Client: Which surface of the target does the binder cover?

Consultant: The target is the protein component of bacterial ribonuclease P. The antibody Fv covers a basic, partly aromatic stretch of strands and loops, plus an adjoining helix. Every structure and binding outcome here is computed, not measured.

Client: These are the sequences, numbered sequentially along each chain rather than by an antibody scheme.

Target: MPISSTSLAISDCKIGEVNYKSRNTRGTRCNNFEIRACKVKPLRHHPDKLTRKSEFQRGYKQGRKYWDRYFVIYVCVNHTSTTRLGITMSKKVGGSVQRNRVRRLVRESYRNLKPKLRTGLDVIVIGRRVATSLKLQDAQSALFHLFRRAKIVT

Starting Fv: VH: QVHLQQSGAELLRPGTSVKMSCKASGYTFTDLDIGWTKQRPGHGLEWIGDIDIDFGMTNYNEKFKGKATLTADKSSSTAYMQFSSLTSEDSAIYYCARDLDGKSPIHTHDYWGQGTSVTVSS VL: DIILTQDELSNPVTSGESVSISCRSSKSLLLIFGKSLLNWFLQRPGQSPQLLIYLAKNRFSGVSDRFSGSGSGTDFTLEISRVKAEDVGVYYCQQDYSTPLTFGGGTKLEIK

This is the structural model for those sequences.
Amino acid sequence: MPISSTSLAISDCKIGEVNYKSRNTRGTRCNNFEIRACKVKPLRHHPDKLTRKSEFQRGYKQGRKYWDRYFVIYVCVNHTSTTRLGITMSKKVGGSVQRNRVRRLVRESYRNLKPKLRTGLDVIVIGRRVATSLKLQDAQSALFHLFRRAKIVT
Amino acid sequence: QVHLQQSGAELLRPGTSVKMSCKASGYTFTDLDIGWTKQRPGHGLEWIGDIDIDFGMTNYNEKFKGKATLTADKSSSTAYMQFSSLTSEDSAIYYCARDLDGKSPIHTHDYWGQGTSVTVSS
Amino acid sequence: DIILTQDELSNPVTSGESVSISCRSSKSLLLIFGKSLLNWFLQRPGQSPQLLIYLAKNRFSGVSDRFSGSGSGTDFTLEISRVKAEDVGVYYCQQDYSTPLTFGGGTKLEIK
Repeated sequence: MPISSTSLAISDCKIGEVNYKSRNTRGTRCNNFEIRACKVKPLRHHPDKLTRKSEFQRGYKQGRKYWDRYFVIYVCVNHTSTTRLGITMSKKVGGSVQRNRVRRLVRESYRNLKPKLRTGLDVIVIGRRVATSLKLQDAQSALFHLFRRAKIVT
Repeated sequence: QVHLQQSGAELLRPGTSVKMSCKASGYTFTDLDIGWTKQRPGHGLEWIGDIDIDFGMTNYNEKFKGKATLTADKSSSTAYMQFSSLTSEDSAIYYCARDLDGKSPIHTHDYWGQGTSVTVSS
Repeated sequence: DIILTQDELSNPVTSGESVSISCRSSKSLLLIFGKSLLNWFLQRPGQSPQLLIYLAKNRFSGVSDRFSGSGSGTDFTLEISRVKAEDVGVYYCQQDYSTPLTFGGGTKLEIK
């Protein structure tokens, strides 16, 4: 099943460099038209989520950072056709009930906003303590404002 | 009672620096940003920048980048703004203010300090 | 930068009258869910600014219900009913839609 060939095909080679091969047998020998902005080999079990520590570390290291009093976000280009979300919490958010509430606010806000976002991005959202008091529409408004400042709203 | 107490008036020579303070009380200092605004007679209000106290992150109006430096001391609940290379154009009243609590997605300010008057004499 | 334009009041204001103060934005301030990122402040003589209205229409805590904000997008109005002597000062609108945050030039309210 091809993942979107546009994004994953960045590992594909162009003419001359060729082809498919390399992937070992199949000849995708891609080397060179890859974009260097957010370069890490993605490995995914869920196309819409960041789940691995290395994926989060790439976002922190290579992503652009934006913030307000409720959230910090990191945004970087990935090599797929989909935008993916990773969620984590500041240590100050408190115990599991508060952390799970903020996580739900972020997930639902993201679900509602995703159609308005550019594709091919890794987005990490860090919940902050003050976010624990937000209602859904307020969380969604805060995230949308950050996404707009990050210039990832279409 | 949220209160922001600013440092006293300053009379300074051109080319020097000034560091003014803003002591916060009545709320958890690290929960909300402190912003700084300049007011010259006849020129209205100009936003300078904000500092996120918890993470220490700053956001500056490009006009003041390199001129203003925002810092904070969590242990004393005090925010600071330093201006460098003063000129007569820096003569103004400078206000600190706290971010509006709980009203996402606003970056406006609910409680303001009393202002610090800075006069740069030529 | 987003420019906010405020007109001067053309007529003296009599105590007890109502007054409207306008603010026009060079770009739409509408974010989402009908929220326009425009705020109103009053600066009384010799005092620091105080927040009156946020998100175009919401009164800040403790602000009299004689103050009412309206408008969306690019055109906004602050209404002050039954004007009192304590309302004298300069009214500023301020936007938080884009950095840098900007203020209007102010509208001075005086009572004759």

The first candidate has heavy F55E and light F33Y. What do those phenylalanines touch?

Consultant: Heavy F55, in CDR-H2, lies against target R128, and light F33, in CDR-L1, against Q137 and Q140. The model makes this candidate far less likely to bind. No reliable pose emerges, though losing the ring against R128 may contribute.

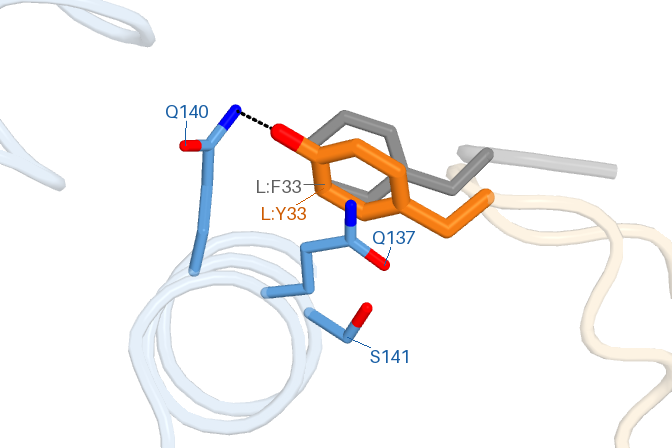
Light F33Y near target Q137, Q140 and S141, with the old side chain gray, the new orange and the target blue. Here and below, any dashes link polar atoms that lie close in one sampled model; some don't hold up in repeat predictions, and the text doesn't count them.

Client: What about heavy D54E with light S98D?

Consultant: Heavy D54 pairs with target K92, while light S98, in CDR-L3, grazes R148. Binding is predicted to be more likely, so this becomes the parent. E54 hydrogen-bonds to target S90 and forms a salt bridge with R128, and D98 forms one with R148. Acids reaching arginines plausibly help, though the credit cannot be divided.

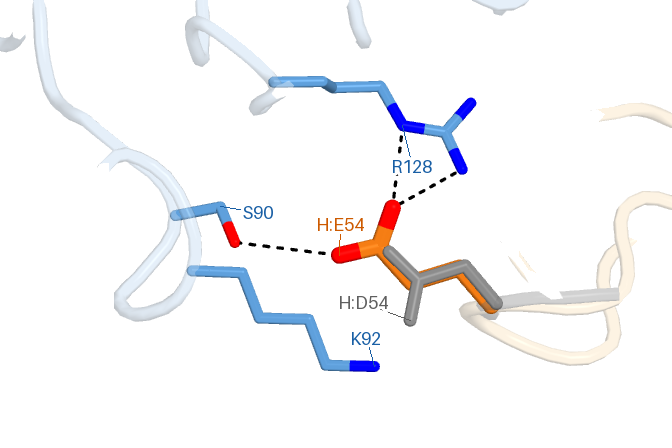
Heavy D54E beside target S90, K92 and R128.

Client: And heavy M57Y with light F33E?

Consultant: Heavy M57 rests on target K65, W67 and V72, and light F33 on the two glutamines. This pair is much less likely to bind, by the model. Its placement is too uncertain to reveal contacts, so either substitution could be responsible.

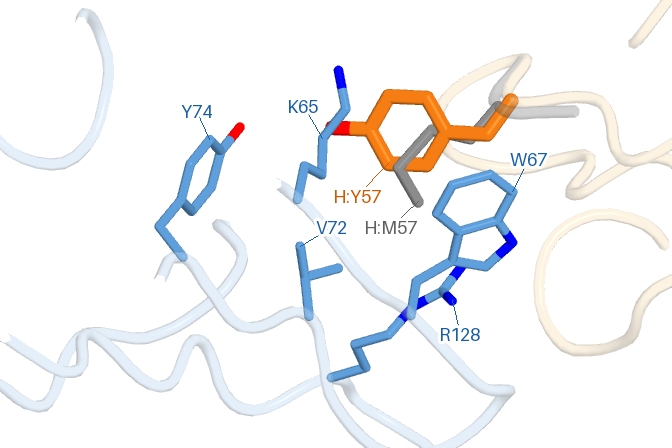
Heavy M57Y among target K65, W67, V72 and R128.

Client: How do light L31Y and D98Y fare?

Consultant: Light L31 nestles against target S141, F144 and H145, and D98 pairs with R148. The predicted chance of binding drops sharply. Without a trustworthy pose, I can only suspect crowding at the helix or the loss of the acid.

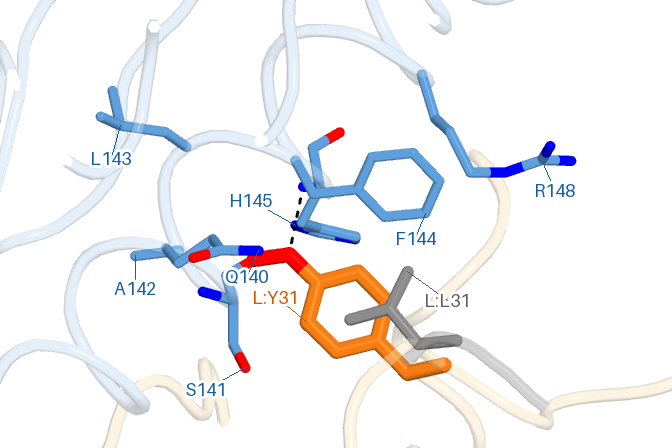
Light L31Y against target S141, F144 and H145.

Client: Next, heavy D52H and light D96S?

Consultant: Heavy D52 touches target W67 and pairs with R128, while light D96 has a backbone-mediated hydrogen bond to H145. The model finds binding far less likely. S96 keeps that bond. H52 hydrogen-bonds to R128, but the salt bridge goes, as does heavy D99's with R69. The missing charge at heavy 52 is the likelier cause.

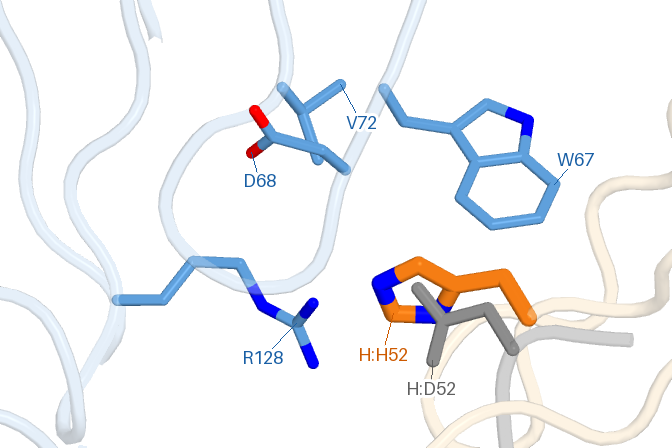
Heavy D52H near target W67, D68, V72 and R128.

Client: Suppose we take heavy E54D and G102S?

Consultant: Heavy E54 engages target S90 and R128, and G102, in CDR-H3, makes a backbone bond with Y70. The candidate is less likely to bind, by the model. D54 pairs with both K92 and R128 but loses S90, and heavy S104 loses its bond to Y70. The shorter acid or a disturbed loop could explain it.

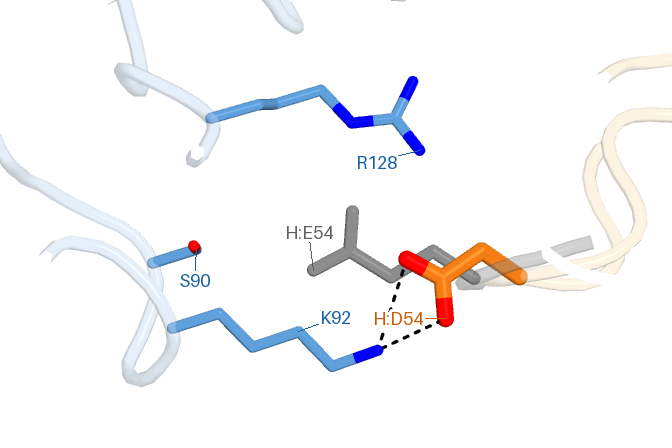
Heavy E54D beside target S90, K92 and R128.

Client: What happens with heavy K103E and P105K?

Consultant: In CDR-H3, K103 leans on target L134 and P105 on S141. Binding becomes much less likely in the prediction. E103 makes a backbone bond with Y70, but K105 only brushes that residue, and heavy D99 and S104 lose their bonds to R69. The loop probably sits differently.

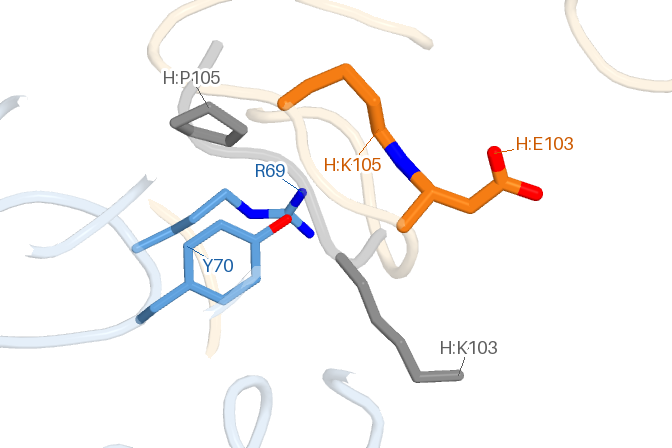
Heavy P105K and K103E near target R69 and Y70, with the old binder superposed on the new pose.

Client: And heavy D33A with light Y97L?

Consultant: Heavy D33, in CDR-H1, lies against target W67, while light Y97 rests on R148 and hydrogen-bonds to it. By the model this candidate is more likely to bind, and it becomes the parent. A33 still touches W67, now joined by heavy D50. L97 stays against R148, with a backbone bond to H145. Removing a charge beside tryptophan may help, but neither substitution is tested alone.

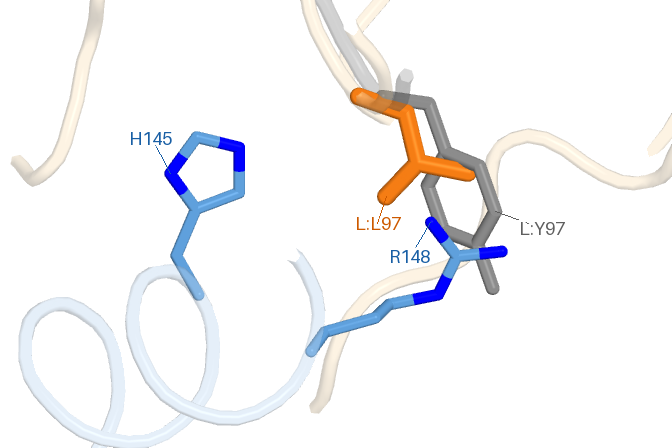
Light Y97L beside target H145 and R148.

Client: How about heavy K103R and light L97V?

Consultant: Heavy K103 now only skims target Y70, L134 and D138, while light L97 contacts H145 and R148. The model rates binding less likely. R103 makes a backbone bond with Y70 but approaches target K135, and V97 loses the H145 bond. Either repulsion or that loss could account for it.

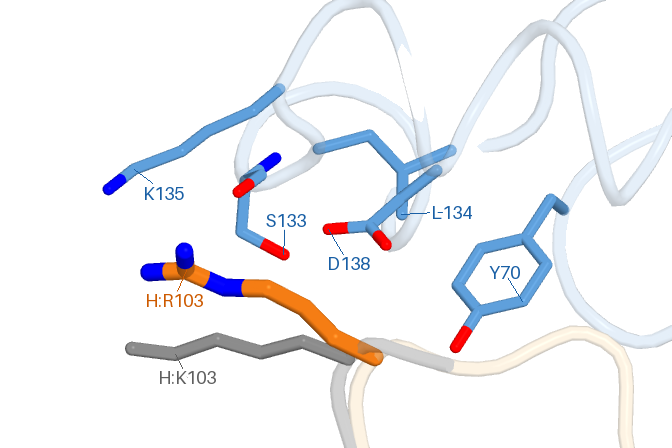
Heavy K103R near target Y70, L134, K135 and D138.

Client: What of light I32L with F33Y?

Consultant: Light I32 covers target S141 and F144, and F33 covers Q137 and Q140. Binding is about as likely as for the parent, by the model, so the parent stays. L32 touches Q140 and F144, while Y33 keeps its packing and hydrogen-bonds to Q140. This tolerance points toward heavy F55E as the first candidate's problem.

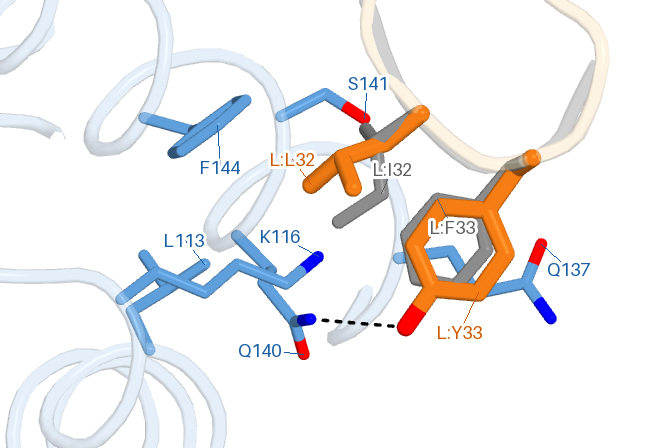
Light I32L and F33Y near target Q137, Q140, S141 and F144, with the old binder superposed on the new pose.

Client: And heavy P105G with H107E?

Consultant: Heavy P105 sits on target S141 and A142, and H107 on D68. The predicted likelihood of binding hardly moves. G105 makes only glancing contacts, while E107 adds a salt bridge to R149. A loss and a gain may cancel.

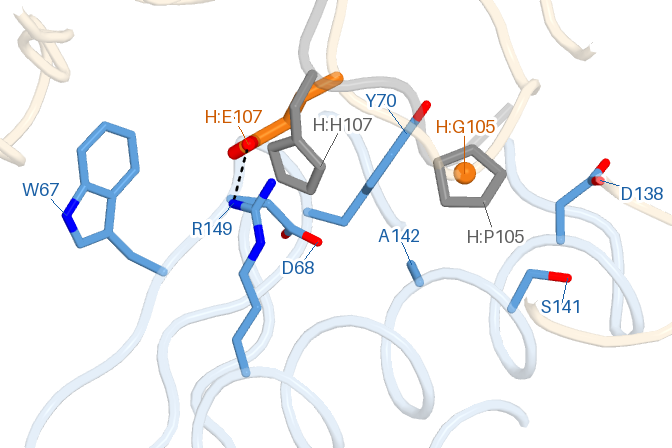
Heavy P105G and H107E among target D68, S141, A142 and R149.

Client: What about heavy D101P with light F33Y?

Consultant: Heavy D101 just reaches target R69, and light F33 rests on the glutamines. The model sees binding as about equally likely. P101 remains peripheral, and Y33 again hydrogen-bonds to Q140 with no evident benefit.

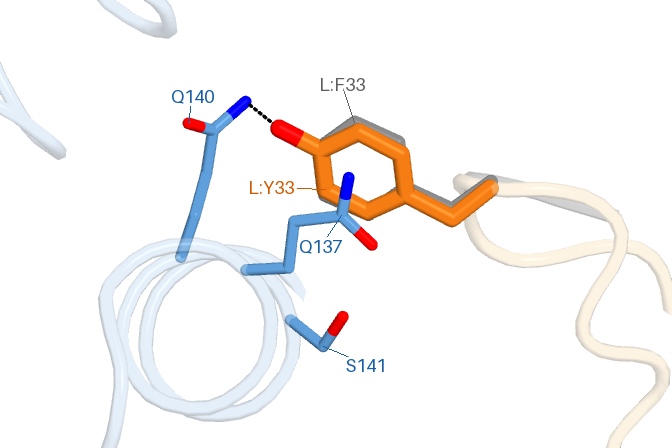
Light F33Y beside target Q137, Q140 and S141.

Client: Then light L31Y with I32V?

Consultant: Both original residues touch target S141 and F144, and L31 also meets H145. This candidate is far less likely to bind, by the model. The replacements keep those neighbors, and Y31 adds hydrogen bonds, but light K35 loses target D138, and light L37 and L97 lose H145. Both candidates carrying L31Y fall steeply, suggesting tyrosine is too bulky here.

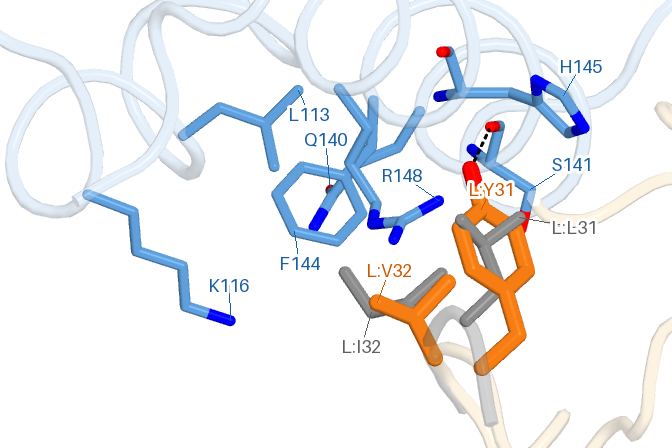
Light L31Y and I32V against target S141, F144 and H145.

Client: And heavy I106L with light D96S?

Consultant: Heavy I106 and light D96 make backbone bonds with target R69 and H145, respectively. The modelled chance of binding is essentially unchanged. L106 has no lasting contact, while S96 keeps its bond. That strengthens the case against heavy D52H earlier.

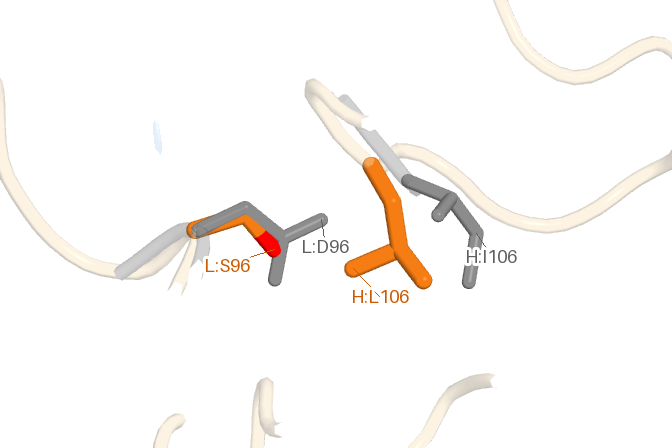
Light D96S and heavy I106L, with no target residue close enough to draw.

Client: Which design comes out best overall?

Consultant: The one carrying heavy D33A and D54E with light Y97L and S98D. By the model, it is far more likely to bind than the starting Fv, and its interface is confidently predicted.

Final Fv: VH: QVHLQQSGAELLRPGTSVKMSCKASGYTFTDLAIGWTKQRPGHGLEWIGDIDIEFGMTNYNEKFKGKATLTADKSSSTAYMQFSSLTSEDSAIYYCARDLDGKSPIHTHDYWGQGTSVTVSS VL: DIILTQDELSNPVTSGESVSISCRSSKSLLLIFGKSLLNWFLQRPGQSPQLLIYLAKNRFSGVSDRFSGSGSGTDFTLEISRVKAEDVGVYYCQQDLDTPLTFGGGTKLEIK

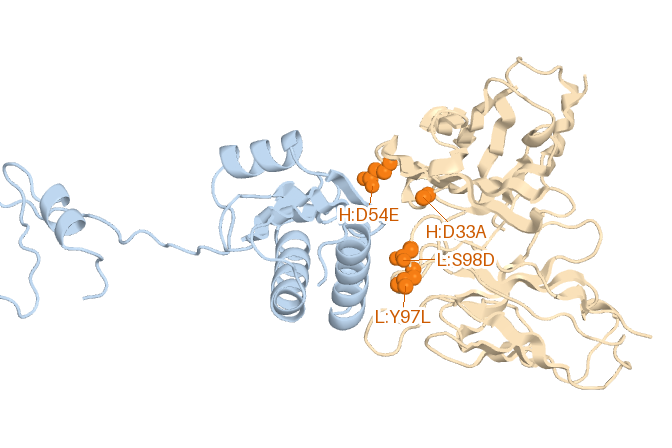
The final complex, target pale blue and binder pale orange, with side chains differing from the start as orange spheres.

Client: So what does this target want?

Consultant: The predictions favor acids facing its arginines: heavy D52 and E54 at R128, heavy D31 at R129, heavy D99 at R69, and light D98 at R148. They also favor nonpolar packing, with heavy A33 and M57 at W67, heavy F55 at R128, and light L31, I32 and L97 along the helix. Light 33 accepts phenylalanine or tyrosine, and CDR-H3 supplies backbone bonding to R69 and Y70.

They disfavor tyrosine at light 31, losing the acid at heavy 52 or the ring at heavy 55, and possibly lysine at heavy 105. Since the substitutions come in pairs, each preference remains an inference.